Designing a nanobody against bacterial ribosomal protein bL21

A phenylalanine on a strand of the target, the bacterial large ribosomal subunit protein bL21, offered its aromatic ring to a nanobody binder. All structures and outcomes here were computed, and none came from an assay.

Target sequence: MYAIIMTGGKQYKVQEGDVVFLEKLAAEEGSSVTFDKVLAVSKEGNLSFGAPVLESASVSGKVLNHGKGEKIIVFKYKAKKNIRKKKGHRQPYTKVQIEKINA

Starting nanobody: EVQLQESGGGLVQAGGSLRLSCAASGSSISDANVGWYRQAPGKQREVVAVIFSSGITMYVDSVKGRFTISRDNAKNTVYLQMNSLKPEDTAVYYCNVAGYGETFTDEWGKGTLVTVSS

Predicted starting complex, target first:
């Protein structure tokens, strides 16, 4: 069983027990969160697709922590002295353990 | 407002292939989630494949591995490639656009008939 949820303007495929990195949430570390914007569920070979959401569905999880990703892109030209460096944008995220898909 | 036109249906022998198209006009569907549904005679309409604006796809188990949903945003069109067709795939196929966030629609296409002979 898995669900597609929408949070922070992005869509995520989640299963119970997954640890996912989501757009930053306002919730505190260790708190429970509920995602009520469930776009679709696959359960026992059956597919449910919302128009636009499955109103009776929800996904619960636990906030593990918040952080920022760091991505560094470094370009080097060994035959030339031009070194092109591009520092990564640190994207804020919330790490969540998916506990239950209520479908 | 969005207008949807399904095409590509027809009669095909079991084991054959068809490619359905869902062409949209009036508005871009590049940010929409799009589903292909089918309705066999005497049955309820069921969703068989979905493509999300993110590119995520989902399939009902009965078509997984045989059907492929895809999107061409430049043509404002969603496709359903149907391979290894079976008589139980016989139905009228519909596309529908559903988006979350900025615009919601319950617009339905008029459908395209697929008949799979044994």
């Amino acid at each position: 069983m898995y669900a597609i949820i929408m949070t922070g303007g992005k869509q995520y495929k989640v299963q119970e027990g997954d640890v996912v990195f989501l757009e930053k949430l306002a919730a505190e570390e260790g708190s429970s969160v509920t995602f009520d914007k469930v776009l679709a569920v696959s359960k026992e070979g059956n597919l449910s697709f919302g128009a636009p959401v499955l109103e009776s569905a929800s996904v619960s999880g636990k906030v593990l922590n918040h952080g920022k990703g760091e991505k560094i892109i470094v370009f080097k030209y060994k035959a030339k002295k031009n070194i092109r460096k591009k520092k990564g944008h640190r994207q804020p995220y919330t790490k969540v353990q998916i506990e239950k898909i209520n479908a | 407002e969005v207008q949807l036109q399904e095409s590509g249906g027809g009669l095909v022998q079991a084991g054959g292939s068809l490619r359905l198209s869902c062409a949209a006009s009036g508005s871009s569907i590049s940010d929409a989630n799009v589903g292909w549904y089918r309705q066999a005679p005497g049955k309820q309409r069921e969703v068989v494949a979905v493509i999300f604006s993110s590119g995520i796809t989902m399939y009902v188990d009965s078509v997984k591995g045989r059907f492929t949903i895809s999107r061409d945003n430049a043509k404002n069109t969603v496709y359903l490639q149907m391979n290894s067709l079976k008589p139980e795939d016989t139905a009228v196929y519909y596309c529908n656009v559903a988006g979350y966030g900025e615009t919601f629609t319950d617009e339905w296409g008029k459908g395209t008939l697929v008949t799979v002979s044994s």

Numbering runs sequentially along each chain rather than by an antibody scheme. The phenylalanine, target Phe49, was initially surrounded by binder Asn33, Tyr37, Val47, Val50, Phe52 and Ala98. Binder Asn33, Ser53 and Ser54 hydrogen-bonded to target Gln11, and binder Asp61 formed a backbone hydrogen bond with target Gly45. Each variant carried substitutions in the nanobody and was compared with the parent, the best design up to that point.

Phe52Leu/Ala98Gly/Phe104Tyr was predicted to weaken binding. In CDR2, Phe52 had spanned target Ile4, Gln11, Leu39, Ala40 and Phe49, whereas leucine reached only Ile4. In CDR3, Gly98 only grazed Phe49, and Tyr104 met target Ala51 instead of Pro52. Binder Ser54 also lost its backbone hydrogen bond to Gln11. Reduced nonpolar coverage was a plausible cause, but no single substitution could be blamed.

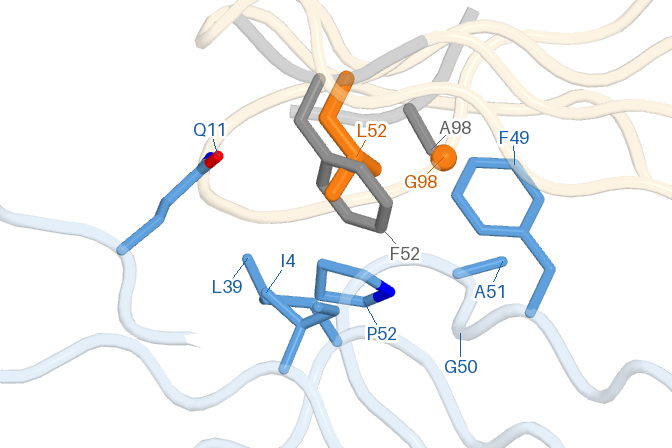
Phe52Leu and Ala98Gly near target Ile4, Leu39 and Phe49, with old side chains gray, new ones orange and target residues blue. In every panel, a dashed line is a polar contact in that particular model; the text goes by what most predictions agree on, which may be fewer bonds.

Tyr100Arg, in CDR3, left predicted binding about the same. Neither side chain held a steady target contact, so the new charge had no evident partner. The starting design remained the parent.

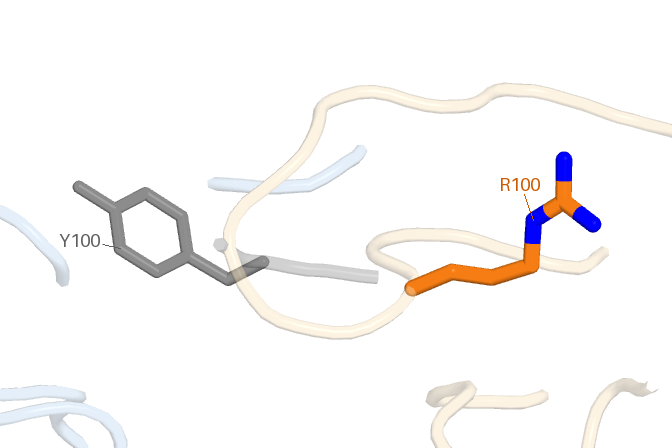
Tyr100Arg, with the old binder laid onto the new pose and no target residue close enough to draw.

Met58Val was predicted to boost binding and became the parent. This CDR2 methionine had touched target Tyr2, Ile4, Ala40, Val41, Ser42 and Leu47, while valine kept only Tyr2, Ile4 and Leu47. Binder Ile56 and Phe104 lost contacts too. The shrinking footprint did not explain the gain, though a compact, beta-branched side chain may have settled more easily against these hydrophobic residues than flexible methionine.

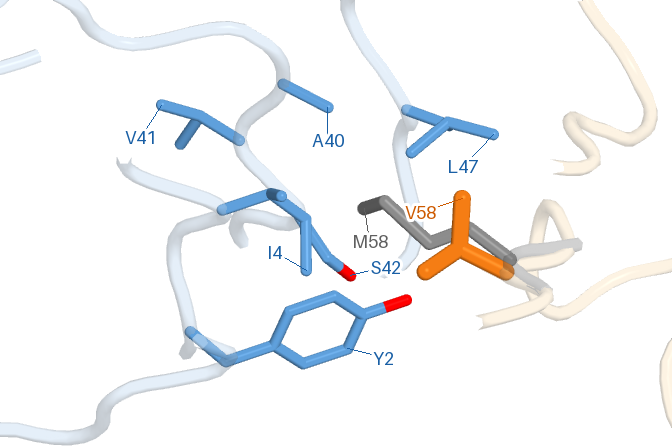
Met58Val beside target Tyr2, Ile4, Ala40, Val41, Ser42 and Leu47.

With Asn33Tyr, the nanobody was expected to be a much weaker binder. The CDR1 asparagine had hydrogen-bonded to target Gln11 while touching Phe49. Tyrosine did neither and lay against target Leu39 and Pro52. A new salt bridge from binder Glu102 to target Lys37 did not rescue the variant, suggesting that the small amide mattered more.

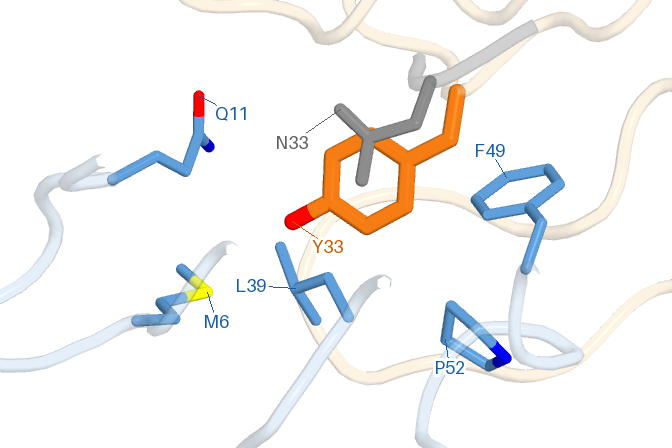
Asn33Tyr among target Met6, Gln11, Leu39, Phe49 and Pro52.

Val50Gly made little difference in silico, and the parent stayed. Removing this CDR2 side chain nearly erased its contact with target Phe49. Binder Asn33 also left the ring, but binder Val58 now reached it, perhaps compensating.

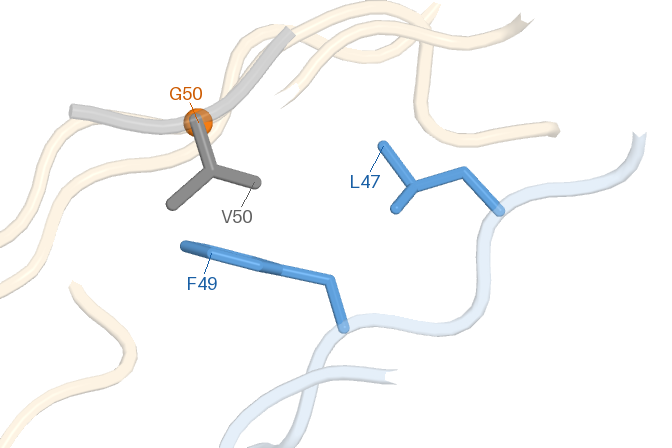
Val50Gly next to target Leu47 and Phe49.

Ala98Lys outperformed the parent in silico and was carried forward. Alanine had touched only target Phe49, whereas lysine extended along Phe49, Gly50 and Ala51. No salt bridge appeared, so the benefit probably came from the methylene groups of lysine, which can cover nonpolar surface while leaving the charged tip in water.

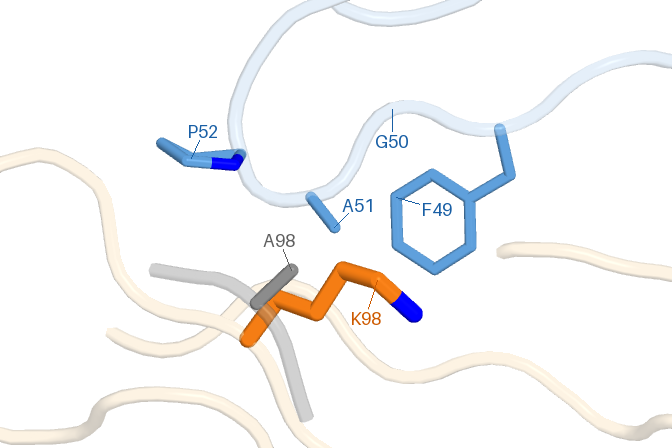
Ala98Lys alongside target Phe49, Gly50, Ala51 and Pro52.

Val58Leu was predicted to diminish binding sharply. Leucine met the same target residues as valine, Tyr2, Ile4 and Leu47, so its own contacts did not account for the drop. Binder Val60 lost touch with Leu47, while binder Tyr100 gained a hydrogen bond to target Lys37. The longer side chain may have shifted how the two proteins sat together.

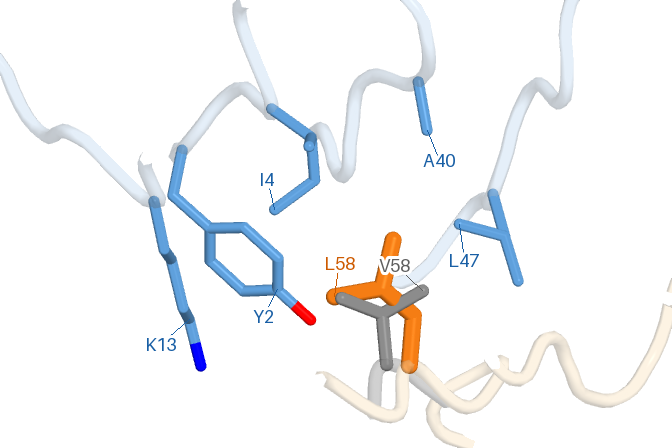
Val58Leu with target Tyr2, Ile4, Lys13, Ala40 and Leu47.

Val58Met, which restored the original residue, underperformed in silico. Methionine again reached target Ala40, Val41 and Ser42, and the Tyr100 bond to target Lys37 appeared here too. However, binder Val60 lost target Leu47 and binder Ile56 lost target Tyr12. As with leucine, extra length seemed to cost neighboring contacts, and valine was retained.

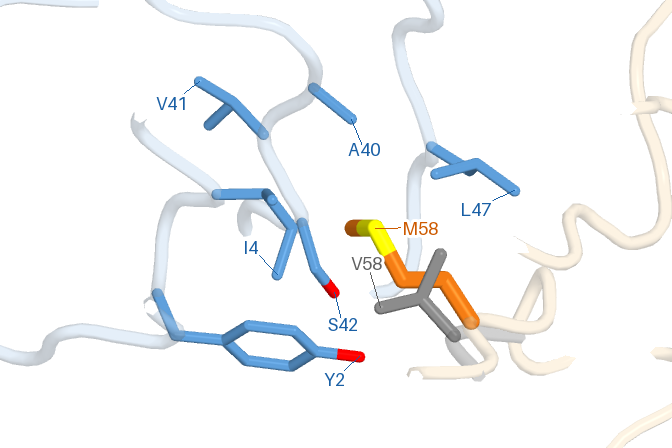
Val58Met beside target Tyr2, Ile4, Ala40, Val41, Ser42 and Leu47.

Asn33Leu was expected to hurt binding severely. Leucine resembles asparagine in shape and still touched target Phe49, but it could not hydrogen-bond to Gln11. Binder Tyr37 and Phe52 also came away from Phe49, and Val60 from target Leu47. Both replacements at position 33 had removed the Gln11 bond, which suggested that it helped position the surrounding interface.

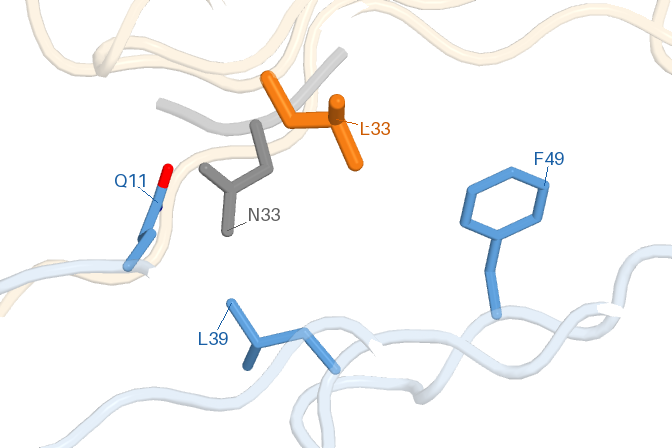
Asn33Leu near target Gln11, Leu39 and Phe49.

For Asp106Glu, predicted binding was essentially unchanged, and the parent was kept. The CDR3 aspartate had only brushed target Ala51, and glutamate made no steady contact, as might be expected at the edge of an interface.

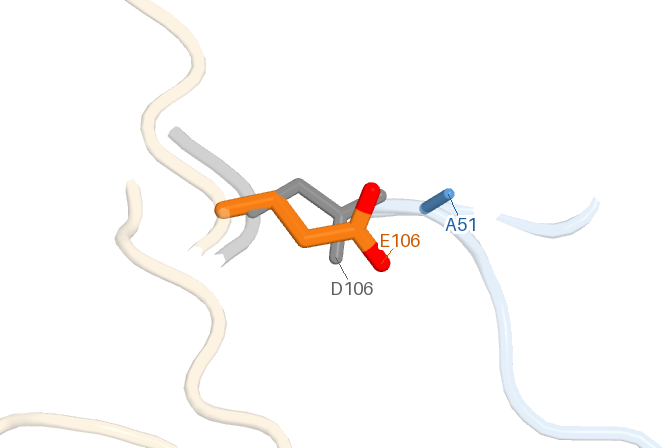
Asp106Glu near target Ala51.

Val50Arg/Ile56Gln/Asn96Tyr was predicted to weaken binding greatly. In the parent, Val50 had rested against target Phe49, Ile56 against target Gln11 and Tyr12, and Asn96 had skimmed Phe49. The variant could not be placed reliably on the target, so its contacts were unknown. Charge or bulk beside Phe49 and the loss of a hydrophobic side chain at 56 were all possible causes.

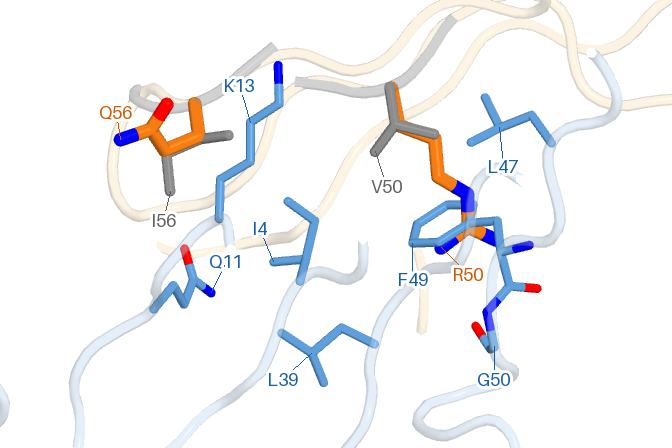
Ile56Gln and Val50Arg, laid onto the earlier design's pose, near target Ile4, Gln11, Leu47 and Phe49.

Ser54Thr, in CDR2, underperformed the parent in silico. Threonine preserved the backbone and side-chain hydrogen bonds to target Gln11, and binder Tyr100 and Phe104 gained contacts with target Leu39 and Ala51, respectively. Nothing in these contacts explained why the added methyl group was unfavorable.

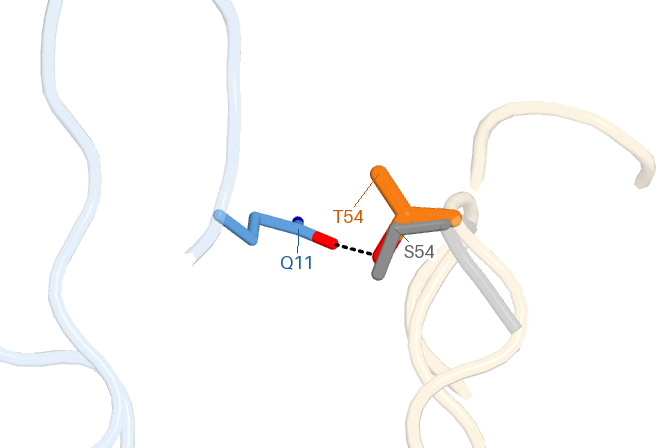
Ser54Thr beside target Gln11.

Ser54Gln/Gly99Asn/Phe104Tyr was predicted to strengthen binding and became the parent. Serine had engaged only target Gln11. Glutamine, longer and tipped with an amide, hydrogen-bonded to the backbone of target Gly9 and Gln11 and lay along Lys10. Gly99 had grazed target Pro52, while Asn99 made no steady contact. Tyr104 rested on target Ala51 and Pro52, where phenylalanine had lacked a steady partner, and binder Tyr100 gained a hydrogen bond to the Pro52 backbone. Gln54 was an appealing explanation, but it was not tested alone.

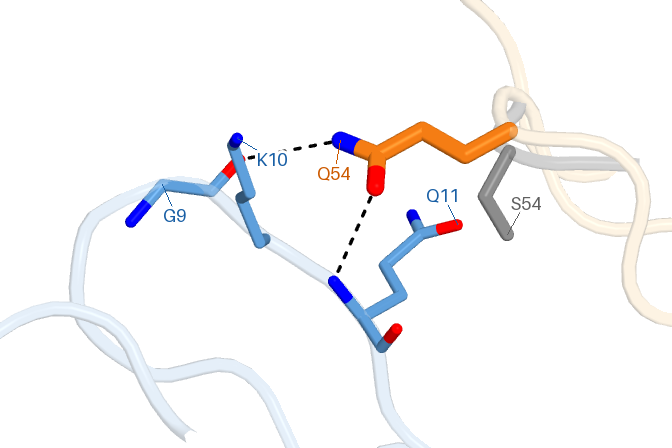
Ser54Gln with target Gly9, Lys10 and Gln11.

Val50Leu was expected neither to help nor to hurt, and was not adopted. Leucine added target Leu47 to the existing Phe49 contact, while binder Val47 lost Phe49. Together with the glycine result, this suggested that position 50 tolerated a range of nonpolar sizes.

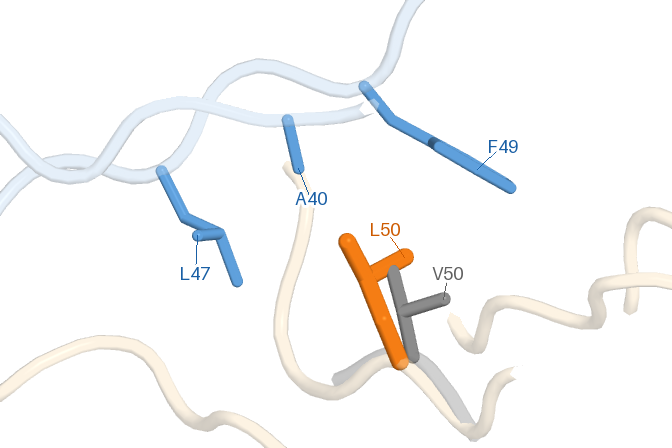
Val50Leu near target Ala40, Leu47 and Phe49.

Tyr59Trp performed about like the parent in silico, so tyrosine stayed. Both rings at this CDR2 position made only glancing contact with target Tyr2 and Leu47, leaving the larger one little to exploit.

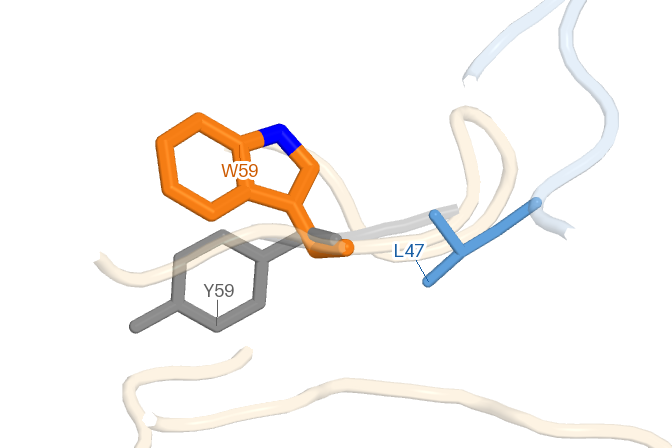
Tyr59Trp near target Leu47.

Tyr104Phe left predicted binding level, and the parent was retained. Either ring lay against target Ala51 and Pro52. The hydroxyl therefore seemed dispensable, pointing to Gln54, Asn99 or both as the source of the earlier gain.

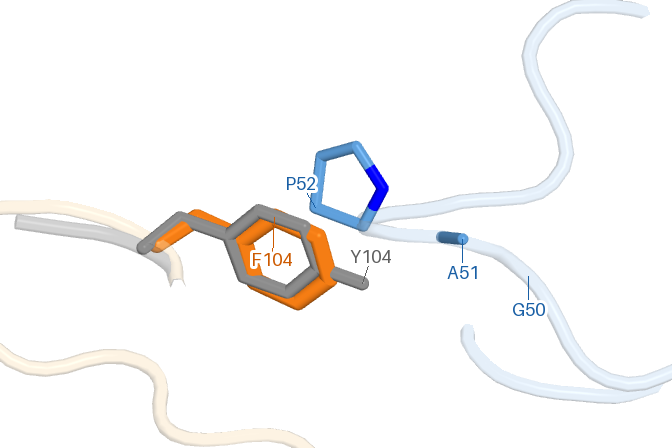
Tyr104Phe beside target Gly50, Ala51 and Pro52.

The best design overall carried Ser54Gln/Met58Val/Ala98Lys/Gly99Asn/Phe104Tyr. It had a confidently modelled interface and was expected to be a far stronger binder than the starting nanobody.

Final nanobody: EVQLQESGGGLVQAGGSLRLSCAASGSSISDANVGWYRQAPGKQREVVAVIFSQGITVYVDSVKGRFTISRDNAKNTVYLQMNSLKPEDTAVYYCNVKNYGETYTDEWGKGTLVTVSS

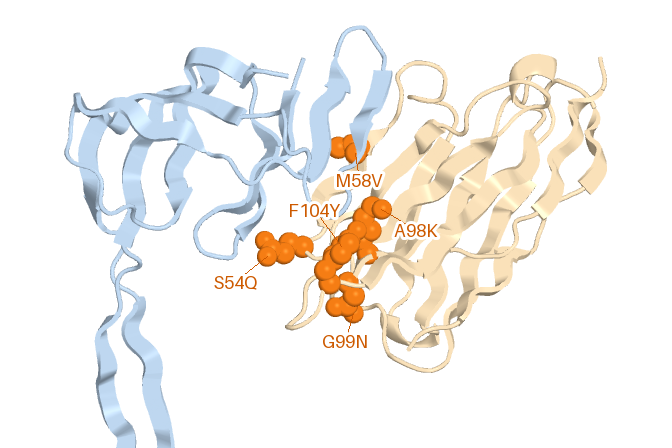
The final complex, with the target pale blue, the binder pale orange and side chains that differ from the start as orange spheres.

The predictions favored a binder that combined nonpolar cover of target Phe49 and Leu47 with hydrogen bonds around target Gln11. On the polar side, that meant the small amide of binder Asn33, supported by Ser53 and, with less certain credit, a Gln54 long enough to reach the target backbone. On the nonpolar side, it meant compact Val58 against target Tyr2, Ile4 and Leu47, and the long side chain of Lys98 along target Phe49 to Ala51. Aromatic Phe52 appeared worth keeping, although it was never changed alone. Binder positions 50, 59, 100, 104 and 106 tolerated the single substitutions tried. The predictions argued against leucine or tyrosine at 33, leucine or methionine at 58, threonine at 54, and the combination of Arg50, Gln56 and Tyr96. Touching more target residues did not by itself improve predicted binding.